# Shaping a minibinder for a radical SAM domain protein

The surface our binder covers is largely helical, with a short strand and several loops alongside. It belongs to a radical SAM domain protein from Nitrososphaeria, and the sequence shown may be just one domain.

Target: MQKILNDNHWFPAATIIIGWPDETPDDVQYTIDMMSDFREMNFRGLVAPLLYQDFSEKNSMHFGNLNEAQFTLFWKCWENNLRVINDIIPIILRNKTYGPPMKVFMYGILKAGTWAIMRYLRGLCKDLFNGRTPDEIIDKYARSRSISAPKIQTKKL

Starting binder, 75 residues: DDDLDFILSFLEKFIDNIDDLGISESSKEELKQGIDSLKKAVEKGKKDGKPDGVFEQLFIFFFKIVMIILQDANQ

This is the structural model for those sequences.
Amino acid sequence: MQKILNDNHWFPAATIIIGWPDETPDDVQYTIDMMSDFREMNFRGLVAPLLYQDFSEKNSMHFGNLNEAQFTLFWKCWENNLRVINDIIPIILRNKTYGPPMKVFMYGILKAGTWAIMRYLRGLCKDLFNGRTPDEIIDKYARSRSISAPKIQTKKL
Amino acid sequence: DDDLDFILSFLEKFIDNIDDLGISESSKEELKQGIDSLKKAVEKGKKDGKPDGVFEQLFIFFFKIVMIILQDANQ
Repeated sequence: MQKILNDNHWFPAATIIIGWPDETPDDVQYTIDMMSDFREMNFRGLVAPLLYQDFSEKNSMHFGNLNEAQFTLFWKCWENNLRVINDIIPIILRNKTYGPPMKVFMYGILKAGTWAIMRYLRGLCKDLFNGRTPDEIIDKYARSRSISAPKIQTKKL
Repeated sequence: DDDLDFILSFLEKFIDNIDDLGISESSKEELKQGIDSLKKAVEKGKKDGKPDGVFEQLFIFFFKIVMIILQDANQ
């Protein structure tokens, strides 16, 4: 499956919701383990982590309310996305429609956007967890459980 | 913060050159709408002092660009 998708330049995109009302620590851990499996498989799909939003906003999730496990999941999703973006770069460079200045521009957007997001998350980590770095947080959640597949929405291009 | 201002400035330059991308008119309109949404989120974030909406709109805009690039590559 993954090899066929990569050979045809189809990059699926999935959405993961974080912080829903009945979410348990075990639910978060299962999704973290799934992201570790995606890394080991070299899964070439983007994973969009979204914070739960209630229609009334009463139970809505906010970045300031992330616990360590939820932050770890959010961080792991963006690590996955950074890895996949590096696989997309050659596709941009081979595009015959884009001239060289536009290729540099598109490359810059992808790299700068991903690094800006990761930089924001590093700052958020320091604010939430007493100045600790993501590396100091995420090791606690490495591969602690068997995988249960979270809700994933895959989209072919 | 400085990262958000840098990203917004970079994206504004991108929209100034959007007609040179060789992408469909619908894709151009999606990008313009995405940039407008991001600008509104930045203004709200500065007013409220909370960047949550900016981060989510940046994420959405980023994925729109990726999808456009991949669609063009399949042609």

All structures and binding effects here are computed, and only experiments could confirm them. Each design is compared with its parent, the best design up to that point.

## 1. D3F/L21M

Q: What does D3F/L21M do to the starting binder?

A: The predicted effect is neutral, so the parent stays. Both swaps lie in the binder's first helix. Position 3 has no lasting contact before or after, and methionine, greasy like leucine, keeps position 21 against target M102.

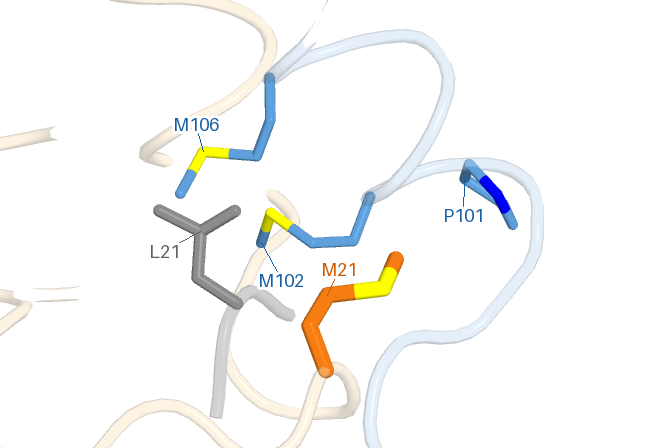
L21M near target P101, M102 and M106, with the old side chain gray, the new one orange and target residues blue. Dashes in these pictures mark polar contacts in a single prediction; the text goes by what most predictions agree on, which may be fewer bonds.

## 2. D3P

Q: How does D3P fare?

A: It ranks about level and is not kept. Proline, usually tolerated at the start of a helix, only grazes target W115, A116 and R119, where aspartate had no steady partner.

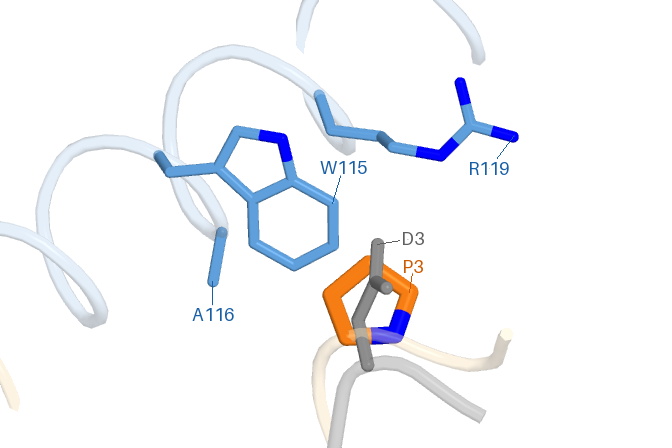
D3P near target W115, A116 and R119.

## 3. E56D/I65K/N74V

Q: Where does E56D/I65K/N74V, in the third helix, land?

A: It comes out behind in the prediction, with no reliable bound pose. In the parent, binder E56 and N74 merely brush the target, while I65 rests on target M106 and I109. A charge on that oily patch is the likeliest culprit, though the swaps are not separated here.

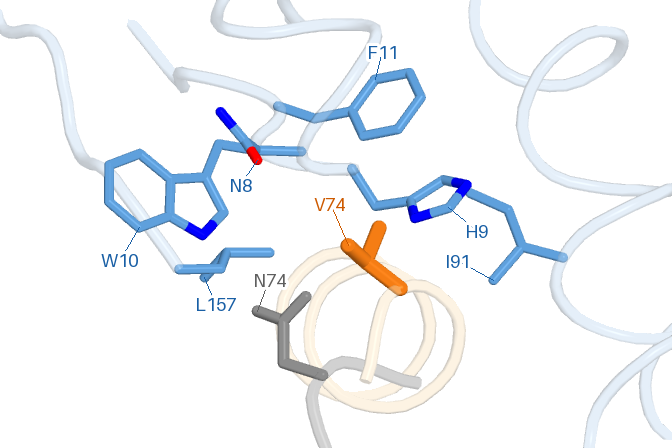
N74V, overlaid on the parent's pose, near target N8, H9 and W10.

## 4. N17R/F55V

Q: What follows from N17R/F55V?

A: Predicted affinity holds steady, and the parent remains. Binder position 17 has no regular partner either way. In the third helix, valine still reaches target F63 and Y120, so those contacts seem not to require a ring.

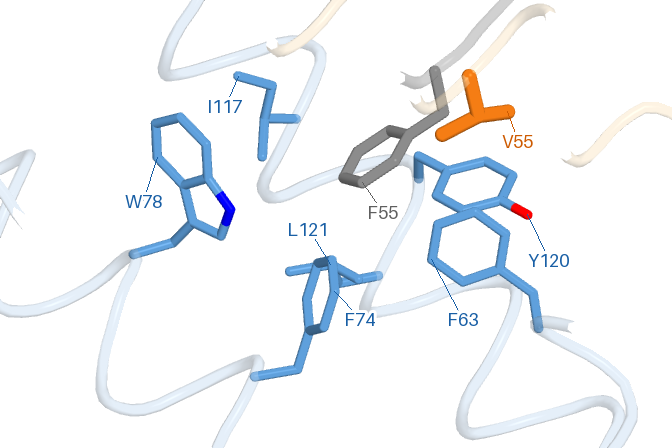
F55V near target F63, F74 and Y120.

## 5. F62L

Q: And F62L, midway along the third helix?

A: The modelled interaction gets stronger, making this the new parent. Phenylalanine lay against target W78, I85 and L110; leucine gives up I85 and adds I109 and G113. The smaller side chain may let the helices settle closer, since the binder's first helix also picks up target P101, I109 and W115.

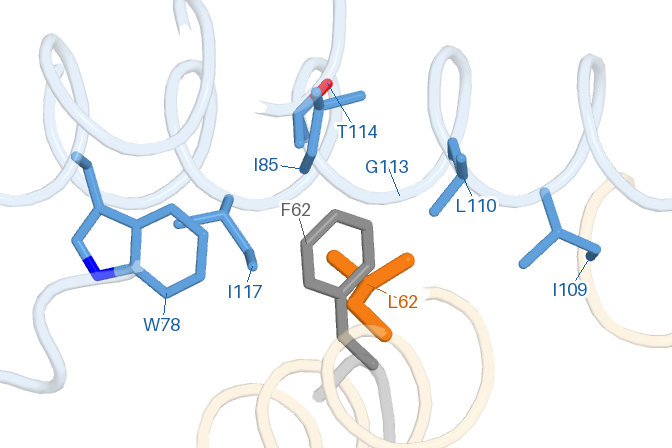
F62L among target W78, I109, L110 and G113.

## 6. F55H

Q: What happens with F55H?

A: The ranking hardly moves, and the swap is dropped. Phenylalanine touches target F63, F74, I117 and Y120; the more polar histidine retains only Y120. Gains elsewhere may compensate, including a hydrogen bond from binder D52 to the backbone of target F63.

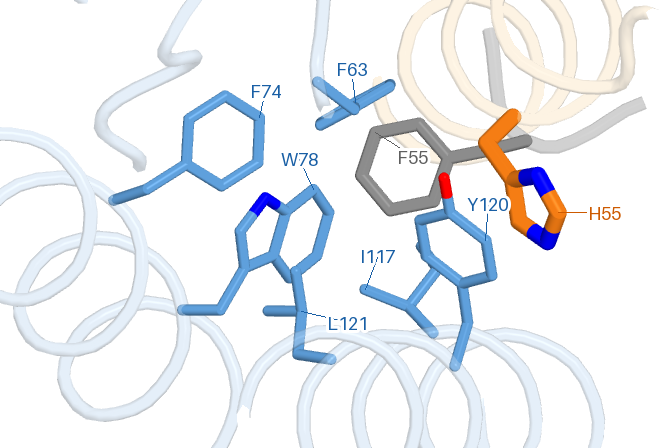
F55H near target F63, F74, I117 and Y120.

## 7. I65K

Q: What does I65K do by itself?

A: Predicted affinity falls sharply, and the binder can no longer be placed with confidence. Isoleucine nestles against target M106, I109 and L110, whose side chains offer no partner for a charge. This swap alone could account for design 3.

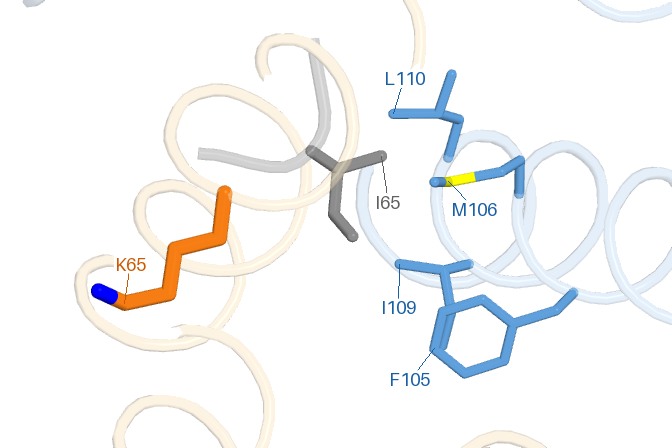
I65K, overlaid on the parent's pose, near target M106, I109 and L110.

## 8. L21F/D72E

Q: How does L21F/D72E compare?

A: It ranks lower. Phenylalanine keeps target M102 and adds P101, which binder F14 loses. Near the end of the third helix, the longer glutamate still touches target Y98 but lacks aspartate's hydrogen bond. That loss is a plausible cause, though either swap could contribute.

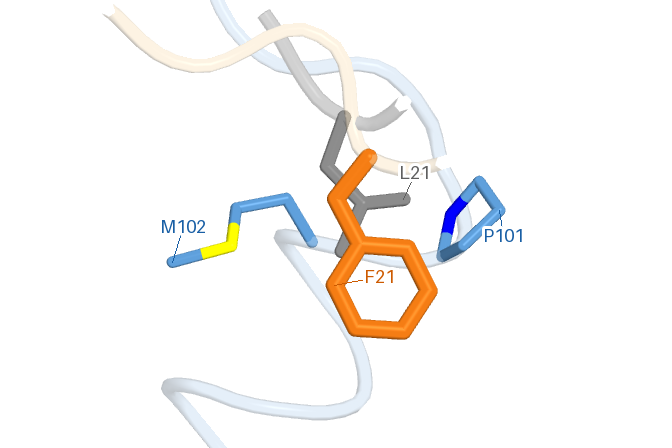
L21F beside target P101 and M102.

## 9. I7L/L21Y

Q: What about I7L/L21Y, both in the first helix?

A: The prediction is essentially a tie, so the parent stands. Leucine only skims target A112, where isoleucine sat firmly, and tyrosine trades target M102 for P101. A ring at binder position 21 thus appears tolerable.

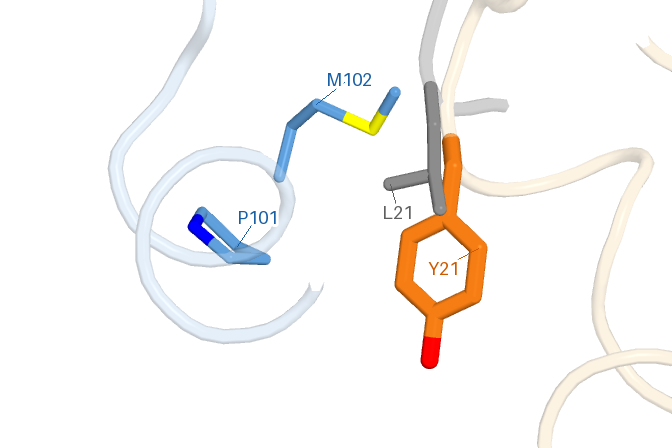
L21Y beside target P101 and M102.

## 10. D3P/F59M

Q: What is the result of D3P/F59M?

A: It comes out ahead in the prediction, and both swaps carry forward. In this parent, binder D3 forms a salt bridge with target R119; proline gives that up but leans on W115 and R119. In the third helix, methionine keeps target A48 and W78 and adds L50, while binder F63 gains target V47, A48 and W78.

A flexible side chain may suit this strand better than a rigid ring. D3P was neutral on an earlier parent, which hints at F59M without isolating it.

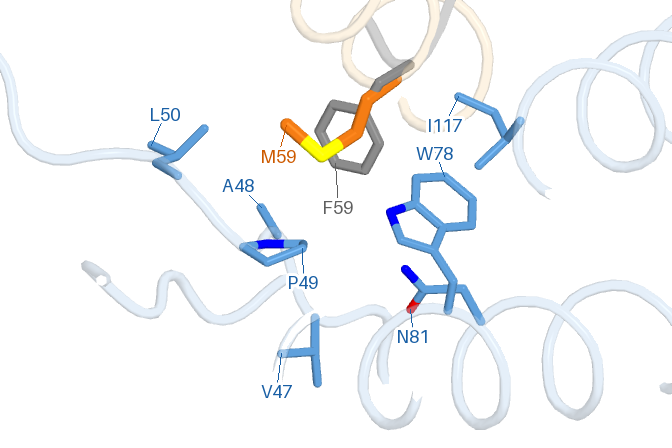
F59M near target A48, L50 and W78.

## 11. L62Q/F63E

Q: How does the binder respond to L62Q/F63E?

A: The predicted effect is negative. Glutamine hydrogen-bonds to target T114 and the L110 backbone, but loses leucine's contact with G113. Glutamate touches only target A13, abandoning phenylalanine's hold on L46, V47, A48, W78 and N81. The new bonds probably cannot repay the lost packing and the cost of taking polar groups out of water.

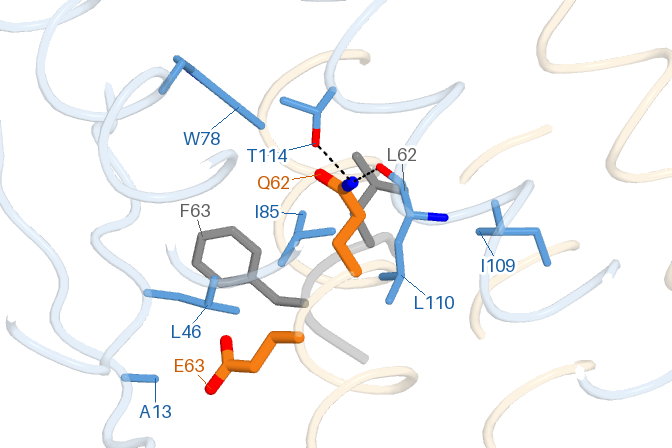
L62Q/F63E near target A13, L46, W78, L110 and T114.

## 12. F55L/I68E

Q: Where does F55L/I68E rank?

A: Predicted affinity falls. Leucine keeps target F63 and Y120 but loses I117. Farther along the third helix, glutamate loses isoleucine's light touch on target Y98 and M106. Since position 55 accepted valine and histidine earlier, suspicion leans toward the new charge, but the contacts do not settle it.

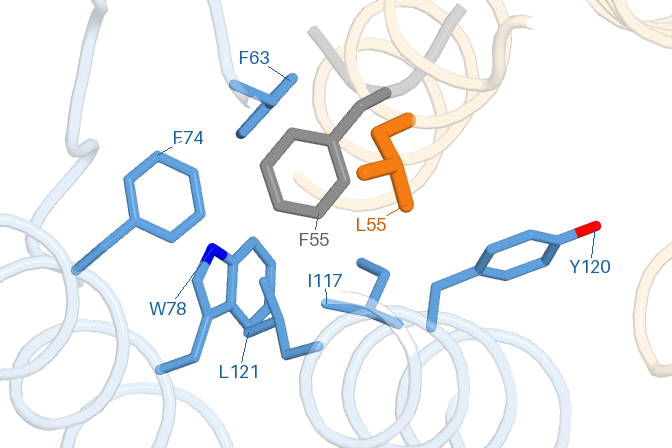
F55L near target F63, I117 and Y120.

## 13. M67I

Q: What does M67I change?

A: The modelled interaction stays about as strong, and the parent is retained. Methionine only brushes target L5, A13 and L46, and isoleucine has no lasting contact. This third-helix position seems peripheral.

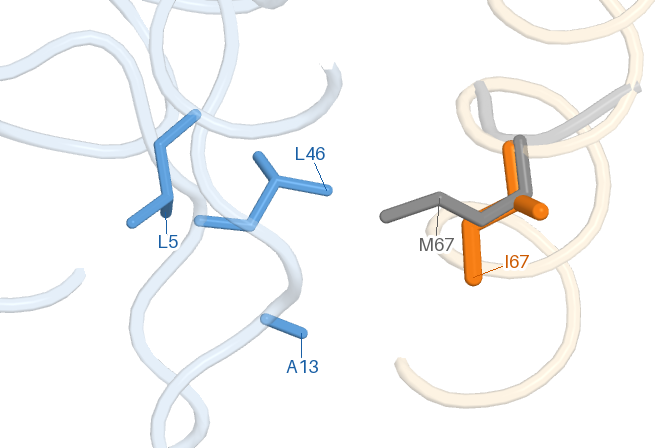
M67I near target L5, A13 and L46.

## 14. D20E/D52E/N74M

Q: What comes of D20E/D52E/N74M?

A: Predicted affinity rises, and all three swaps enter the parent. Binder position 20 stays without a steady partner. At the start of the third helix, E52 keeps the hydrogen bond to the backbone of target F63 and also reaches H62. At the far end, M74 lies against target I4 and N8, where asparagine scarcely met N8. Longer side chains may extend the interface at both ends, though no single swap can take the credit.

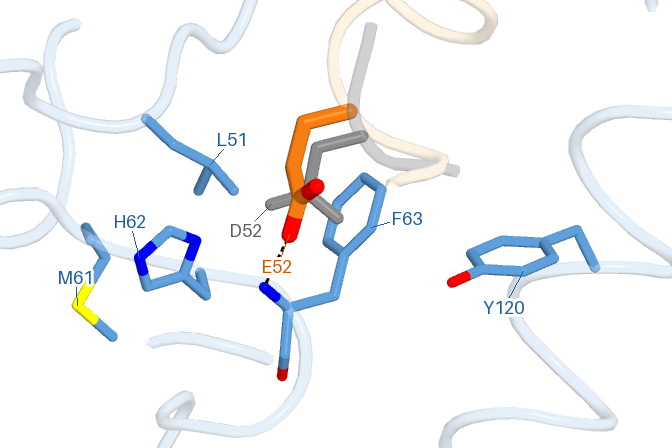
D52E beside target H62, F63 and Y120.

## 15. I65A

Q: What is the effect of I65A?

A: The modelled interaction gets far weaker. Isoleucine spans target F105, M106, I109 and L110, while alanine holds none of them. Alongside I65K, this suggests the site needs hydrophobic bulk, and being uncharged is not enough.

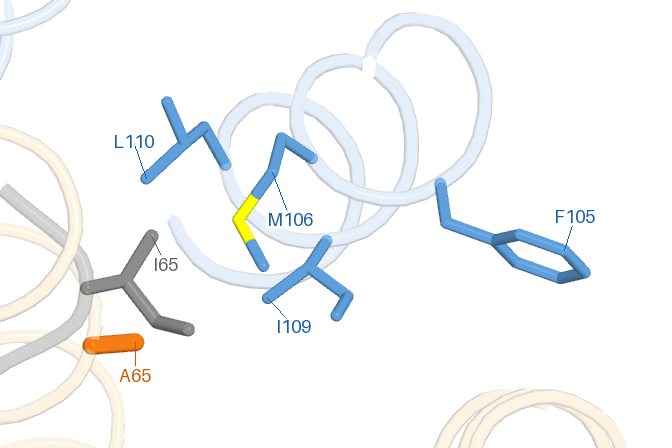
I65A facing target F105, M106, I109 and L110.

## 16. I69L

Q: And I69L, one helical turn along?

A: It comes out behind in the prediction. Leucine keeps target I92 and M106 but loses I88, and the first helix's contacts shift. The two side chains are isomers, so the position of the branch probably matters.

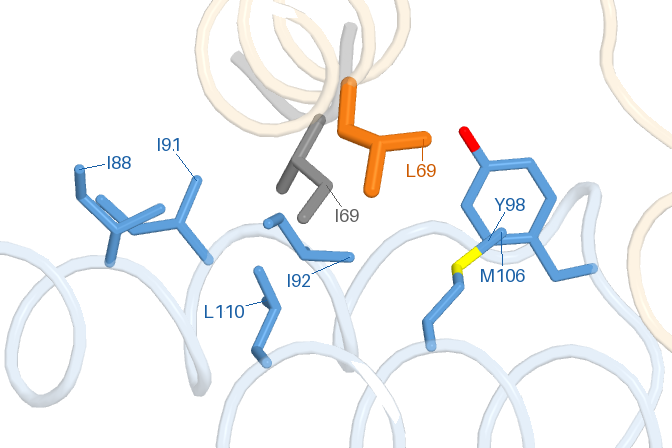
I69L near target I88, I92 and M106.

## 17. F10V/V54T

Q: How does F10V/V54T do?

A: It ranks lower. In the first helix, valine keeps target F105 and I109 but loses G108, where the lack of a side chain leaves room for a ring. Binder position 54 has no steady contact either way. F10V is the likelier cause, though threonine could also unsettle the third helix.

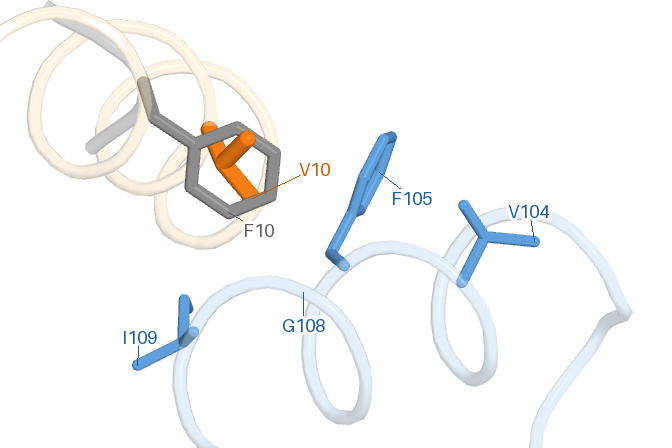
F10V near target F105, G108 and I109.

## What this target wants

Design 14 is the best overall, ranking far above the start with a confidently predicted interface. It carries D3P/D20E/D52E/F59M/F62L/N74M.

Final binder: DDPLDFILSFLEKFIDNIDELGISESSKEELKQGIDSLKKAVEKGKKDGKPEGVFEQLMIFLFKIVMIILQDAMQ

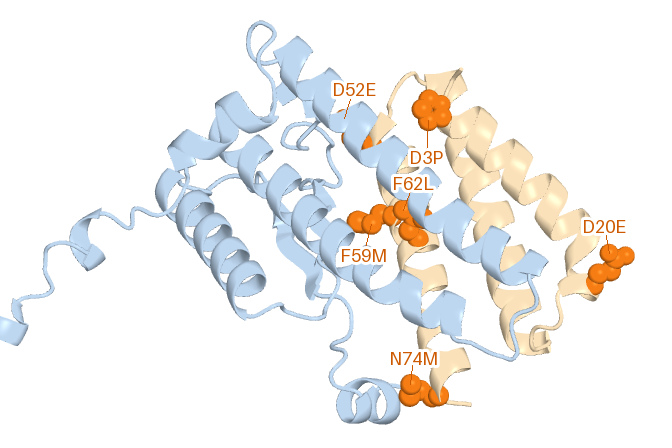
The final complex, with the target pale blue, the binder pale orange and side chains that differ from the start as orange spheres.

The predictions favor a hydrophobic face on the binder's third helix. The clearest preferences are bulky isoleucine at 65, against target F105, M106, I109 and L110; isoleucine over leucine at 69, reaching target I88; and leucine over phenylalanine at 62, beside target G113.

Evidence from combined swaps also supports flexible methionine at binder position 59 and phenylalanine at 63 along the target's strand, with phenylalanine at 10 over target G108. At the edges, it favors binder E52 and D72 hydrogen-bonding to the target's F63 backbone and Y98, respectively, and M74 reaching target I4. Binder positions 21, 55 and 67 appear more forgiving.

Above all, the predictions argue against charging or shrinking binder position 65, and against making 62 and 63 polar together, even when that adds hydrogen bonds.